# Tuning a minibinder against a polyketide cyclase

The starting design is an 89-residue helical minibinder that rests two of its helices against a polyketide cyclase from Actinomycetes. Every structure and binding outcome here is computed, not measured.

Target: MSSTSNFAAEHTIAAPLTAIYSTLCDIENTPSWNPAFTSAKATSTPGKFSIQALGLLRGTLELYQQADTVRMTITLPGLREESSWHLSSQGARTRVRHEIFQQGPLVALIGQHEASLVPGKRLSRLEQVVTTGSLA

Starting binder: MTIKELLKLLKKLLKIVRKYKKLLKKSKDKKKIKKAEKKVLKEINKVRFKVKEYLFGVEDPPEFLDEFENINPDDLEEVTKILIEEAEQ

Co-folded model of the target and the binder:
Amino acid sequence: MSSTSNFAAEHTIAAPLTAIYSTLCDIENTPSWNPAFTSAKATSTPGKFSIQALGLLRGTLELYQQADTVRMTITLPGLREESSWHLSSQGARTRVRHEIFQQGPLVALIGQHEASLVPGKRLSRLEQVVTTGSLA
Amino acid sequence: MTIKELLKLLKKLLKIVRKYKKLLKKSKDKKKIKKAEKKVLKEINKVRFKVKEYLFGVEDPPEFLDEFENINPDDLEEVTKILIEEAEQ
């Protein structure tokens, strides 16, 4: 039985839903704002990406897009992550809820406290890249 | 910091985790177990700090534990072996 964590955070970002959605789905640019990713490259399979995490671990990301929800399944040696981003338009602003479920022995090294901070940290970086236009 | 330095820390952590697991099987002495847990925690924090330093540089102060967390030692051994294998590639 492997260690697990399940944490979430929510934040209202001063940007339109479409801008946030397109940023989340631009997986090859994820390393520019999400430091867990060292690299990401599309494969020949639509929605599937080859990734490197923590400068060391190679794996895959599968992207699932639905209306106002973006889900990702990440598989790395010692870790499986299921995450979601739920978007709700509030005029020129968007409420964003990010949920992260992680399973595997790598969770034991990350620790529950650090895992509890990750959704909020990702939301803060997403807000920064979307509102400042620093999409590299 | 080099990959060789990370490997040194990982191999030390693996040894200490295995020693801790042996102690858990053979002893019910709460003092000995608590002491071993502190040793494991210390080595975990060294690895977490070096991974953070290796990947991101030293931008933030360490956010490593000043409290004991419940950590599954079987998972810790497994992830340590995985990281050693990845680093040796």

On the binder's second helix, Val47 and Arg48 meet target Leu109, while Leu55 and Phe56 reach target Leu54 and Pro35, respectively. On its third helix, Asp75 hydrogen-bonds to target Ser3. From there, binder Glu78, Val79, Ile82, Leu83 and Glu86 lie along a hydrophobic patch formed by target Pro105, Leu106, Pro77, Leu57 and Leu56.

Each mutant is built on the running best and compared with it. Mutations always refer to the binder.

## 1. R48N + F56M

Arg48 hydrogen-bonds to the backbone of target Leu109 and Ile110, and Phe56 rests against target Pro35. With both replaced, the modelled interface deteriorates. Asn48 only grazes the target, probably too short to reach that backbone, and Met56 finds no lasting partner. Either loss could be responsible.

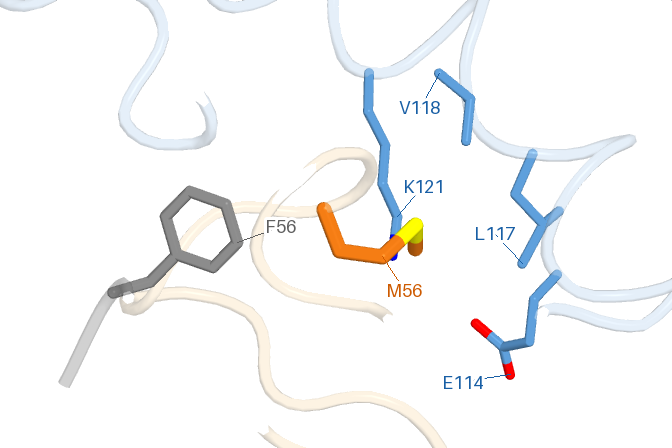
F56M near target Glu114, Leu117, Val118 and Lys121, with the old binder laid onto the new pose (old side chain gray, new orange, target blue). In every panel, a dashed line is a polar contact in that particular model; the text follows the consensus of the predictions, so the two can differ.

## 2. D60N + E78A

Asp60 sits in a loop, clear of the target, while Glu78 leans on target Pro105. This mutant is predicted to bind more tightly and becomes the running best. Ala78 keeps the proline contact and Asn60 stays unengaged. Binder Lys52 now meets target Glu114, and binder Tyr54 reaches target Leu54 and Gly55. A methyl group may suit the nonpolar proline better than a carboxylate does, though neither mutation is tested alone.

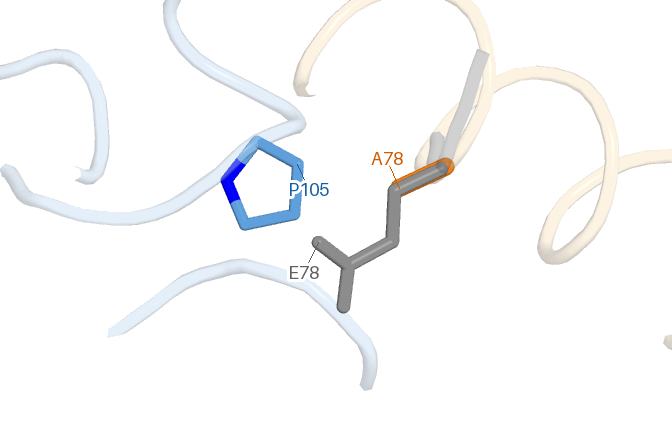
E78A beside target Pro105.

## 3. F56Q + E69Q

In the running best, Phe56 touches target Pro35 and Arg125, while the loop residue Glu69 has no regular partner. The pair of glutamines is expected to hurt. Neither engages the target, and binder Leu65 and Leu76 lose their contacts too. The missing ring is the likelier cause, since a flat aromatic face suits both proline and arginine.

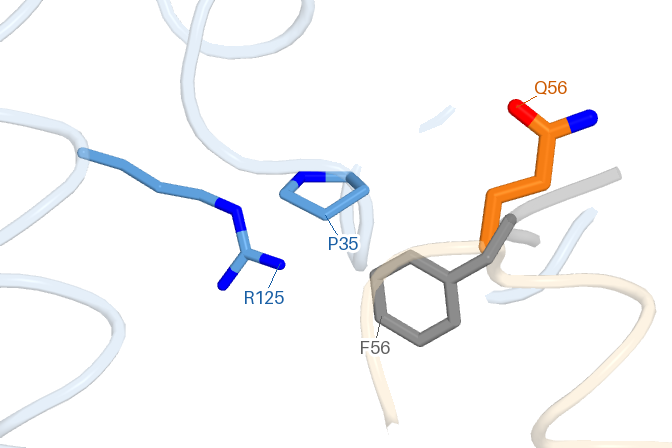
F56Q with target Pro35 and Arg125.

## 4. F56I + E69H

The same positions change again: Phe56, against target Pro35 and Arg125, and the unengaged Glu69. Predicted binding weakens. Ile56 makes a backbone hydrogen bond to target Arg125 but does not reproduce the ring's packing, and His69 stays free. Hydrophobicity alone seems insufficient at position 56.

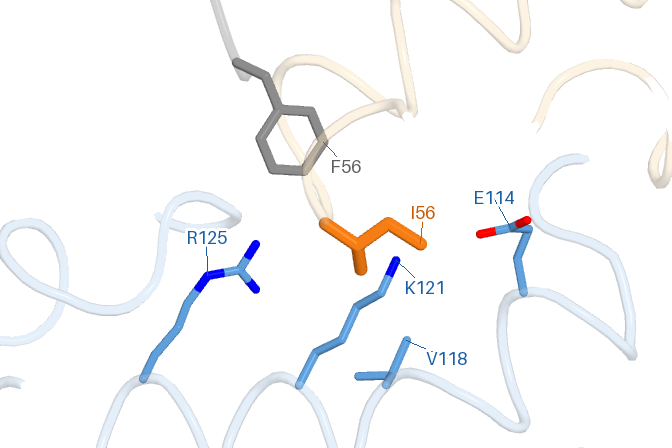
F56I near target Glu114, Val118, Lys121 and Arg125, with the old binder laid onto the new pose.

## 5. V51A + P62T + D75S + L76V

Val51 touches target Leu54, and Pro62 has no stable contact. Asp75 hydrogen-bonds to target Ser3, and Leu76 lies against target Leu109. The modelled interface deteriorates sharply, and the pose shifts. Ala51 and Val76 lose touch, while Ser75 trades the Ser3 bonds for one to the backbone of target Met1. Thr62 gains a hydrogen bond to target Glu114, apparently too little to offset shortening several interface side chains.

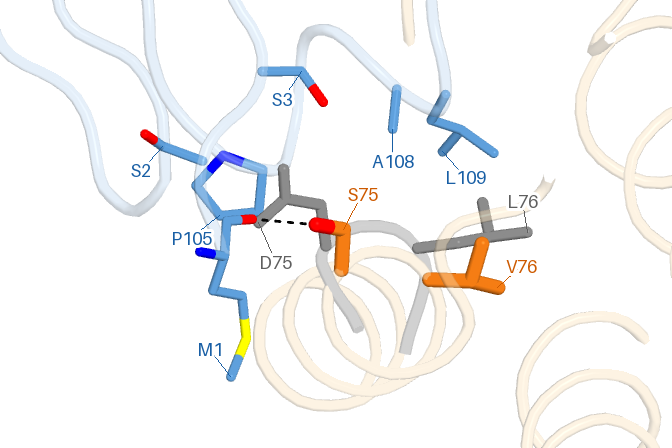
D75S + L76V with target Met1, Ser3, Pro105 and Leu109.

## 6. E63A + E86A

Glu63 brushes target Glu114, and Glu86 spans target Leu56, Leu57 and Pro77. Predicted binding is essentially unchanged, so the running best stays. Ala63 makes no contact and Ala86 keeps only target Leu56. Neither charge appears essential, although opposing effects could be cancelling.

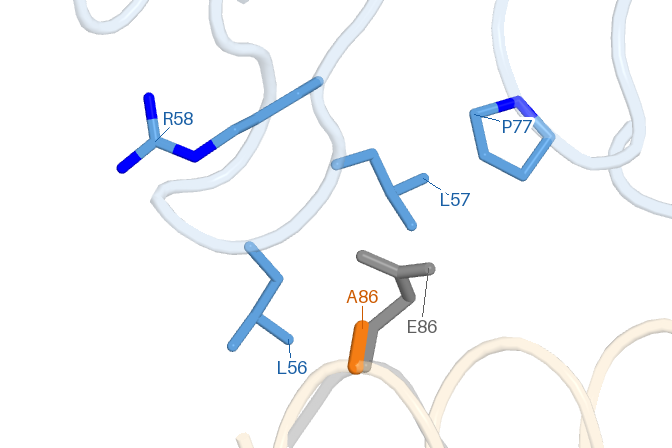
E86A with target Leu56, Leu57, Arg58 and Pro77.

## 7. I44F + L65D + D75E + A78L

Ile44 grazes target Leu109, and Leu65 rests on target His113. Asp75 holds target Ser3, and Ala78 touches target Pro105. This combination is expected to hurt. Glu75 preserves the hydrogen bonds and Leu78 the proline contact, but Phe44 and Asp65 engage nothing, and binder Val47, Lys52 and Tyr54 lose contacts. The cost may therefore lie outside the third helix.

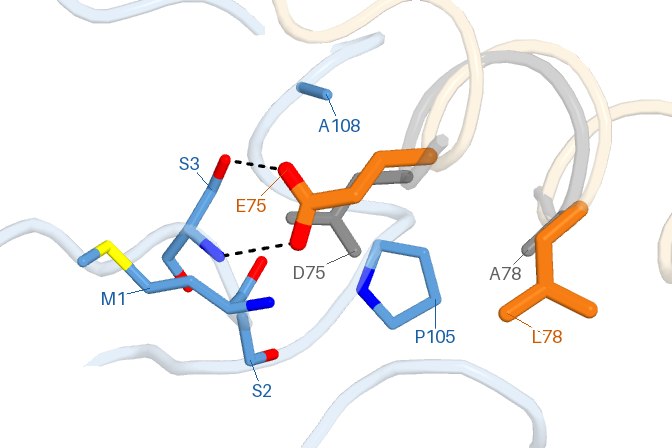
D75E + A78L with target Ser2, Ser3 and Pro105.

## 8. P62L + E69K + L83F + E86D

Pro62 and Glu69 are unengaged loop residues. Leu83 touches target Leu57, and Glu86 covers target Leu56, Leu57 and Pro77. The mutant is predicted to bind far more weakly. Yet Phe83 spreads across target Leu56, Leu57, Leu106 and Leu109, and Leu62 reaches target Glu114. Asp86 gives up target Pro77, and binder Tyr54 and Leu65 disengage. The larger ring may disturb the fit, but the contacts do not explain so large a drop.

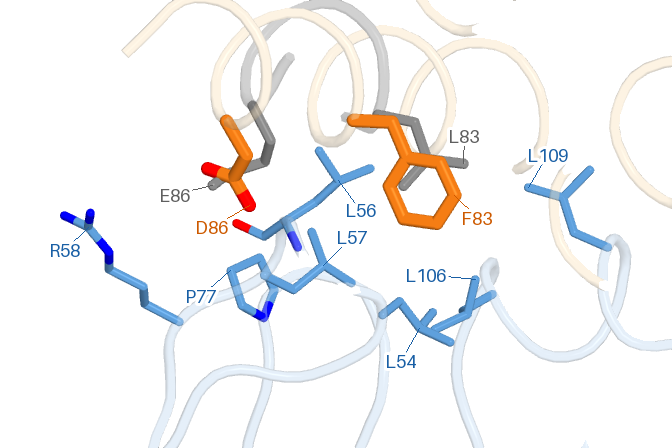
L83F + E86D with target Leu56, Leu57, Pro77, Leu106 and Leu109.

## 9. A36S + K52A

Ala36 makes no contact, while Lys52 forms a salt bridge with target Glu114. Here the modelled interface deteriorates. Neither new residue reaches the target, and binder Leu65 and Leu76 also let go. Losing the charge pair is the most direct explanation.

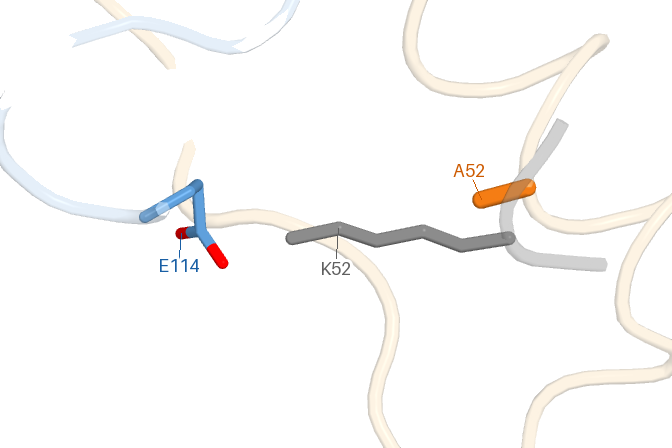
K52A with target Glu114.

## 10. I44V + K52R + E69A + I71M

Ile44 and Ile71 lightly touch target Leu109 and Ala108, respectively. Lys52 pairs with target Glu114, and Glu69 is free. The prediction is for weaker binding. Arg52 retains the salt bridge and the other mutated positions behave much as before, but binder Leu65 loses target His113 and binder Leu76 loses target Leu109. Keeping the positive charge is apparently not enough, and the responsible mutation is unclear.

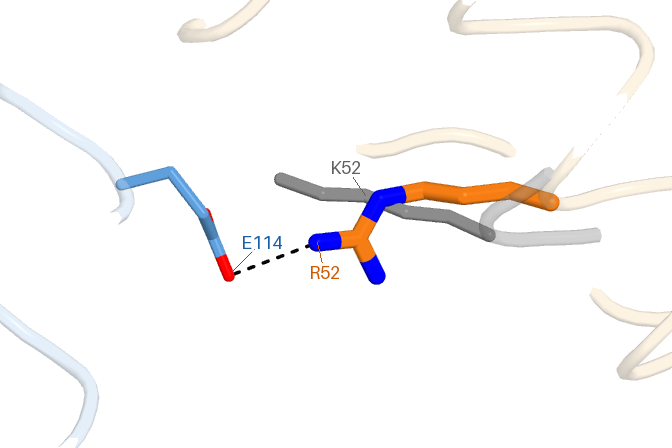
K52R with target Glu114.

## 11. Y54F + F56G + L65F + I82Y

Tyr54 lies against target Leu54 and Gly55, and Phe56 against target Pro35 and Arg125. Leu65 meets target His113, and Ile82 meets target Pro77. These mutations are expected to hurt badly. Phe54 and Phe65 disengage, and Gly56 offers only a backbone hydrogen bond to target Arg125. Tyr82 adds target Leu57, but binder Asp75 loses its bonds to target Ser3 and binder Ala78 leaves target Pro105. Extra bulk at 82 may unseat the third helix, compounding the loss of the ring at 56.

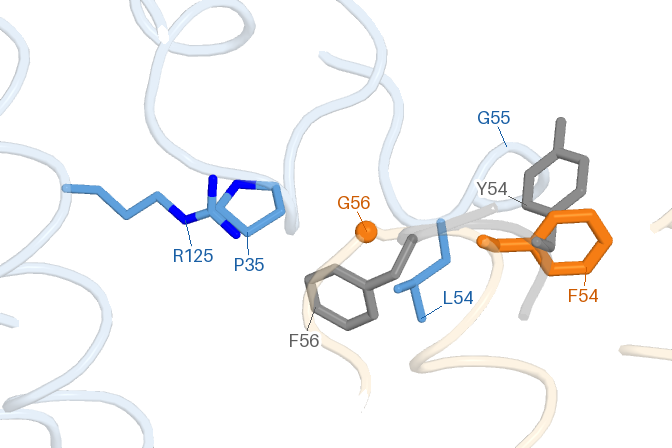
Y54F + F56G with target Pro35, Leu54, Gly55 and Arg125.

## 12. F64H + V79A

Phe64 skims target Glu114 from the loop, and Val79 sits on target Pro105 and Leu106. The modelled interface improves, giving a new running best. His64 lightly touches target His113, and Ala79 keeps both of valine's partners. Binder Leu76 gains target Ala108, while binder Leu83 gains target Leu106 and Leu109. A smaller residue at 79 may let the helix settle closer, though His64 could share the credit.

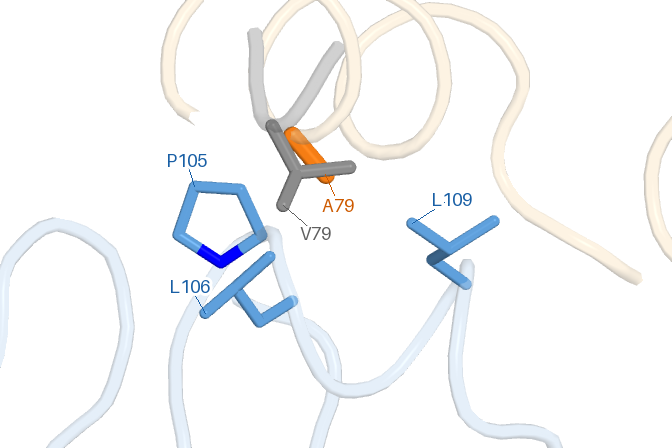
V79A with target Pro105, Leu106 and Leu109.

## 13. L13E + E63F + H64T + I82Y

Leu13, on the first helix, grazes target Leu109, and Glu63 is unengaged. His64 brushes target His113, and Ile82 rests on target Pro77. The modelled interface deteriorates drastically, to the point that the binder cannot be placed reliably. That leaves no contacts to interpret. Tyr82 appears in a second large setback, and a charge at 13 might disturb the binder's fold, but both are only suspects.

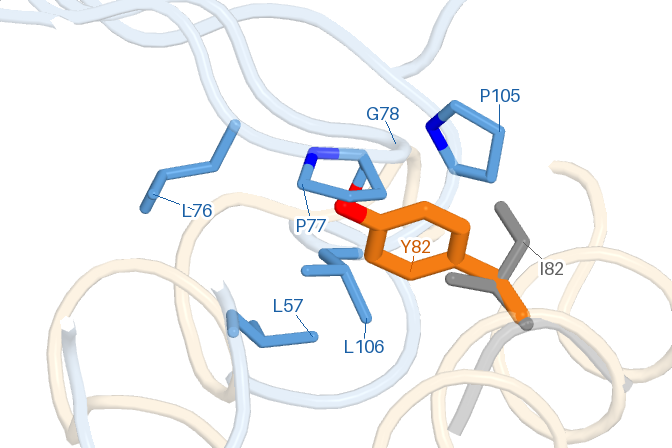
I82Y near target Leu57, Pro77, Pro105 and Leu106, with the mutant laid onto the earlier design's pose.

## 14. L13D + R48Q + K52R + L76M

Leu13 lies at the edge of target Leu109, and Arg48 bonds to the backbone of target Leu109 and Ile110. Lys52 pairs with target Glu114, and Leu76 covers target Ala108 and Leu109. The mutant is predicted to bind more weakly, in a shifted pose. Arg52 keeps the salt bridge, but Asp13, Gln48 and Met76 all lose target Leu109, which suggests that this leucine is an important anchor.

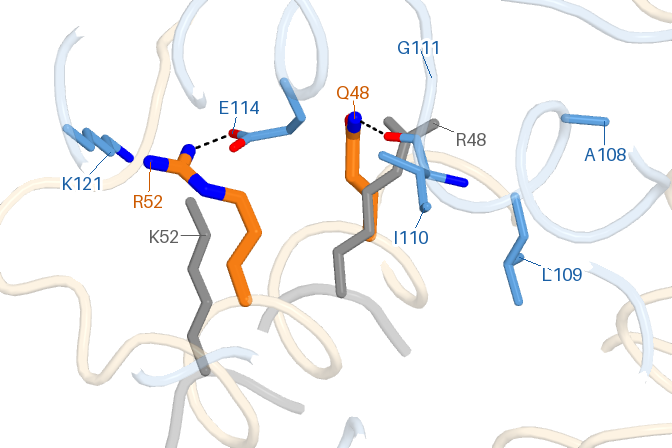
R48Q + K52R with target Leu109, Ile110, Glu114 and Lys121.

## 15. E53K + Y54H + E67D + D74N

Of these residues, only Tyr54 regularly touches the target, at Leu54 and Gly55. The set is expected to help, and it becomes the running best. None of the new side chains holds a contact, so the tyrosine's packing appears dispensable. The binder becomes less negative, which might matter, but direct contacts do not account for the gain.

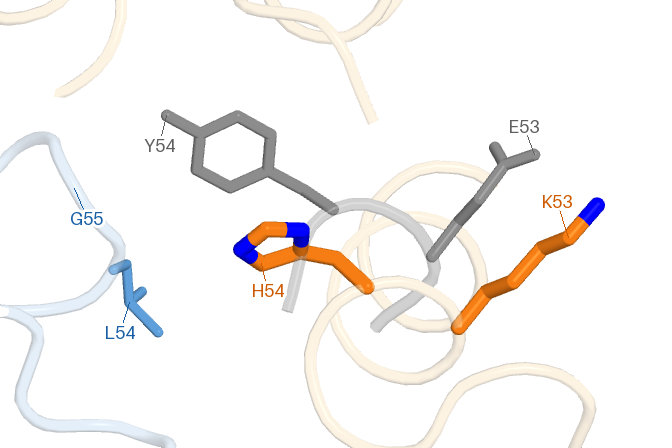
Y54H + E53K near target Leu54 and Gly55.

## 16. I44V + R48A

Ile44 just reaches target Leu109, while Arg48 bonds to the backbone of target Leu109 and Ile110. Shortening both is expected to hurt. Val44 loses touch and Ala48 cannot make those bonds. Binder Lys52 picks up the backbone of target Ile110, but binder Phe56 and His64 lose target Arg125 and His113, respectively. As with asparagine and glutamine, the likely shortfall is arginine's long reach and hydrogen-bonding tip.

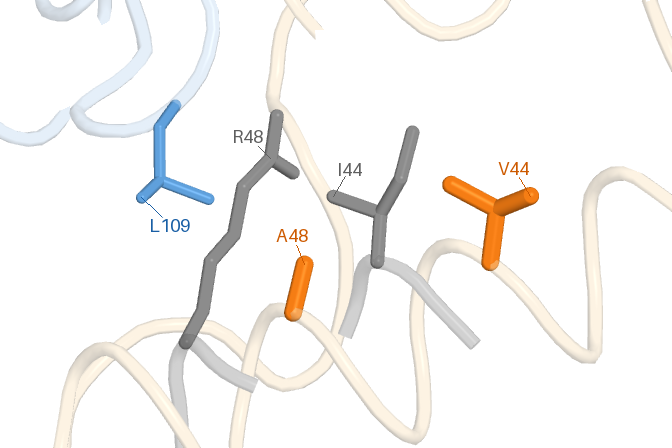
R48A + I44V near target Leu109, with the old binder laid onto the new pose.

## 17. H64L + D75N

His64 now lies against target His113. Asp75 touches target Met1 and Pro105 and bonds to both the side chain and backbone of target Ser3. Predicted binding becomes much weaker. Leu64 disengages, and Asn75 keeps only the side-chain bond. Binder Asp66 also loses target Gly111, and binder Leu83 loses target Leu109. A carboxylate may hold the target's N-terminus better than an amide can, but the lost histidine could matter as much.

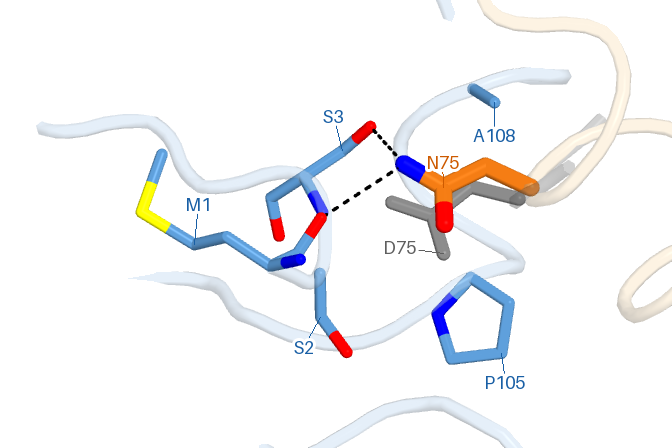
D75N with target Met1, Ser2, Ser3 and Pro105.

## What this target wants

The best design overall is mutant 15, which carries E53K + Y54H + D60N + F64H + E67D + D74N + E78A + V79A. It is predicted to bind far more tightly than the start, with a confidently modelled interface.

Final binder: MTIKELLKLLKKLLKIVRKYKKLLKKSKDKKKIKKAEKKVLKEINKVRFKVKKHLFGVENPPEHLDDFENINPNDLEAATKILIEEAEQ

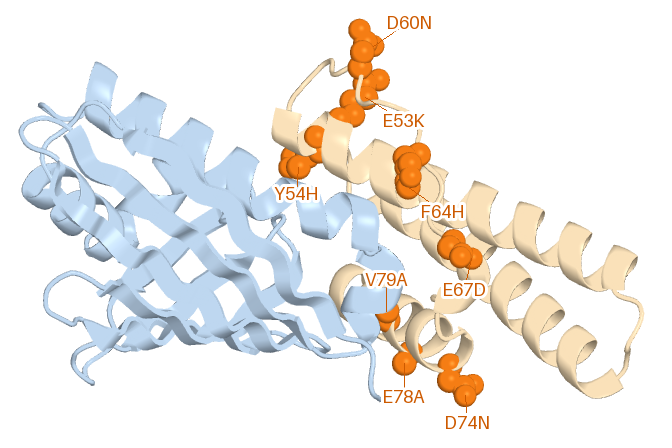
The final complex, with the target pale blue, the binder pale orange and side chains that differ from the start as orange spheres.

The predictions favor a compact, nonpolar face on the binder's third helix. Alanines at 78 and 79 sit against target Pro105, while Leu76, Ile82 and Leu83 cover the surrounding patch, including target Leu109, Pro77 and Leu57. At 75, a carboxylate looks best suited to holding target Ser3. Position 86 seems more tolerant.

On the second helix, they favor Arg48 for the backbone of target Leu109 and Ile110, Lys52 for target Glu114, and Phe56 for target Arg125, with binder Leu55 against target Leu54. In the binder's loop, His64 meets target His113, and Asp66 hydrogen-bonds to the backbone of target Gln112 and His113.

Every mutant combines several mutations, so these preferences remain inferences. The predictions argue against shortening Arg48, removing the ring at 56, neutralizing 52 or 75, putting an acid at 13, replacing His64 with leucine or threonine, and crowding 82 or 83 with aromatic side chains.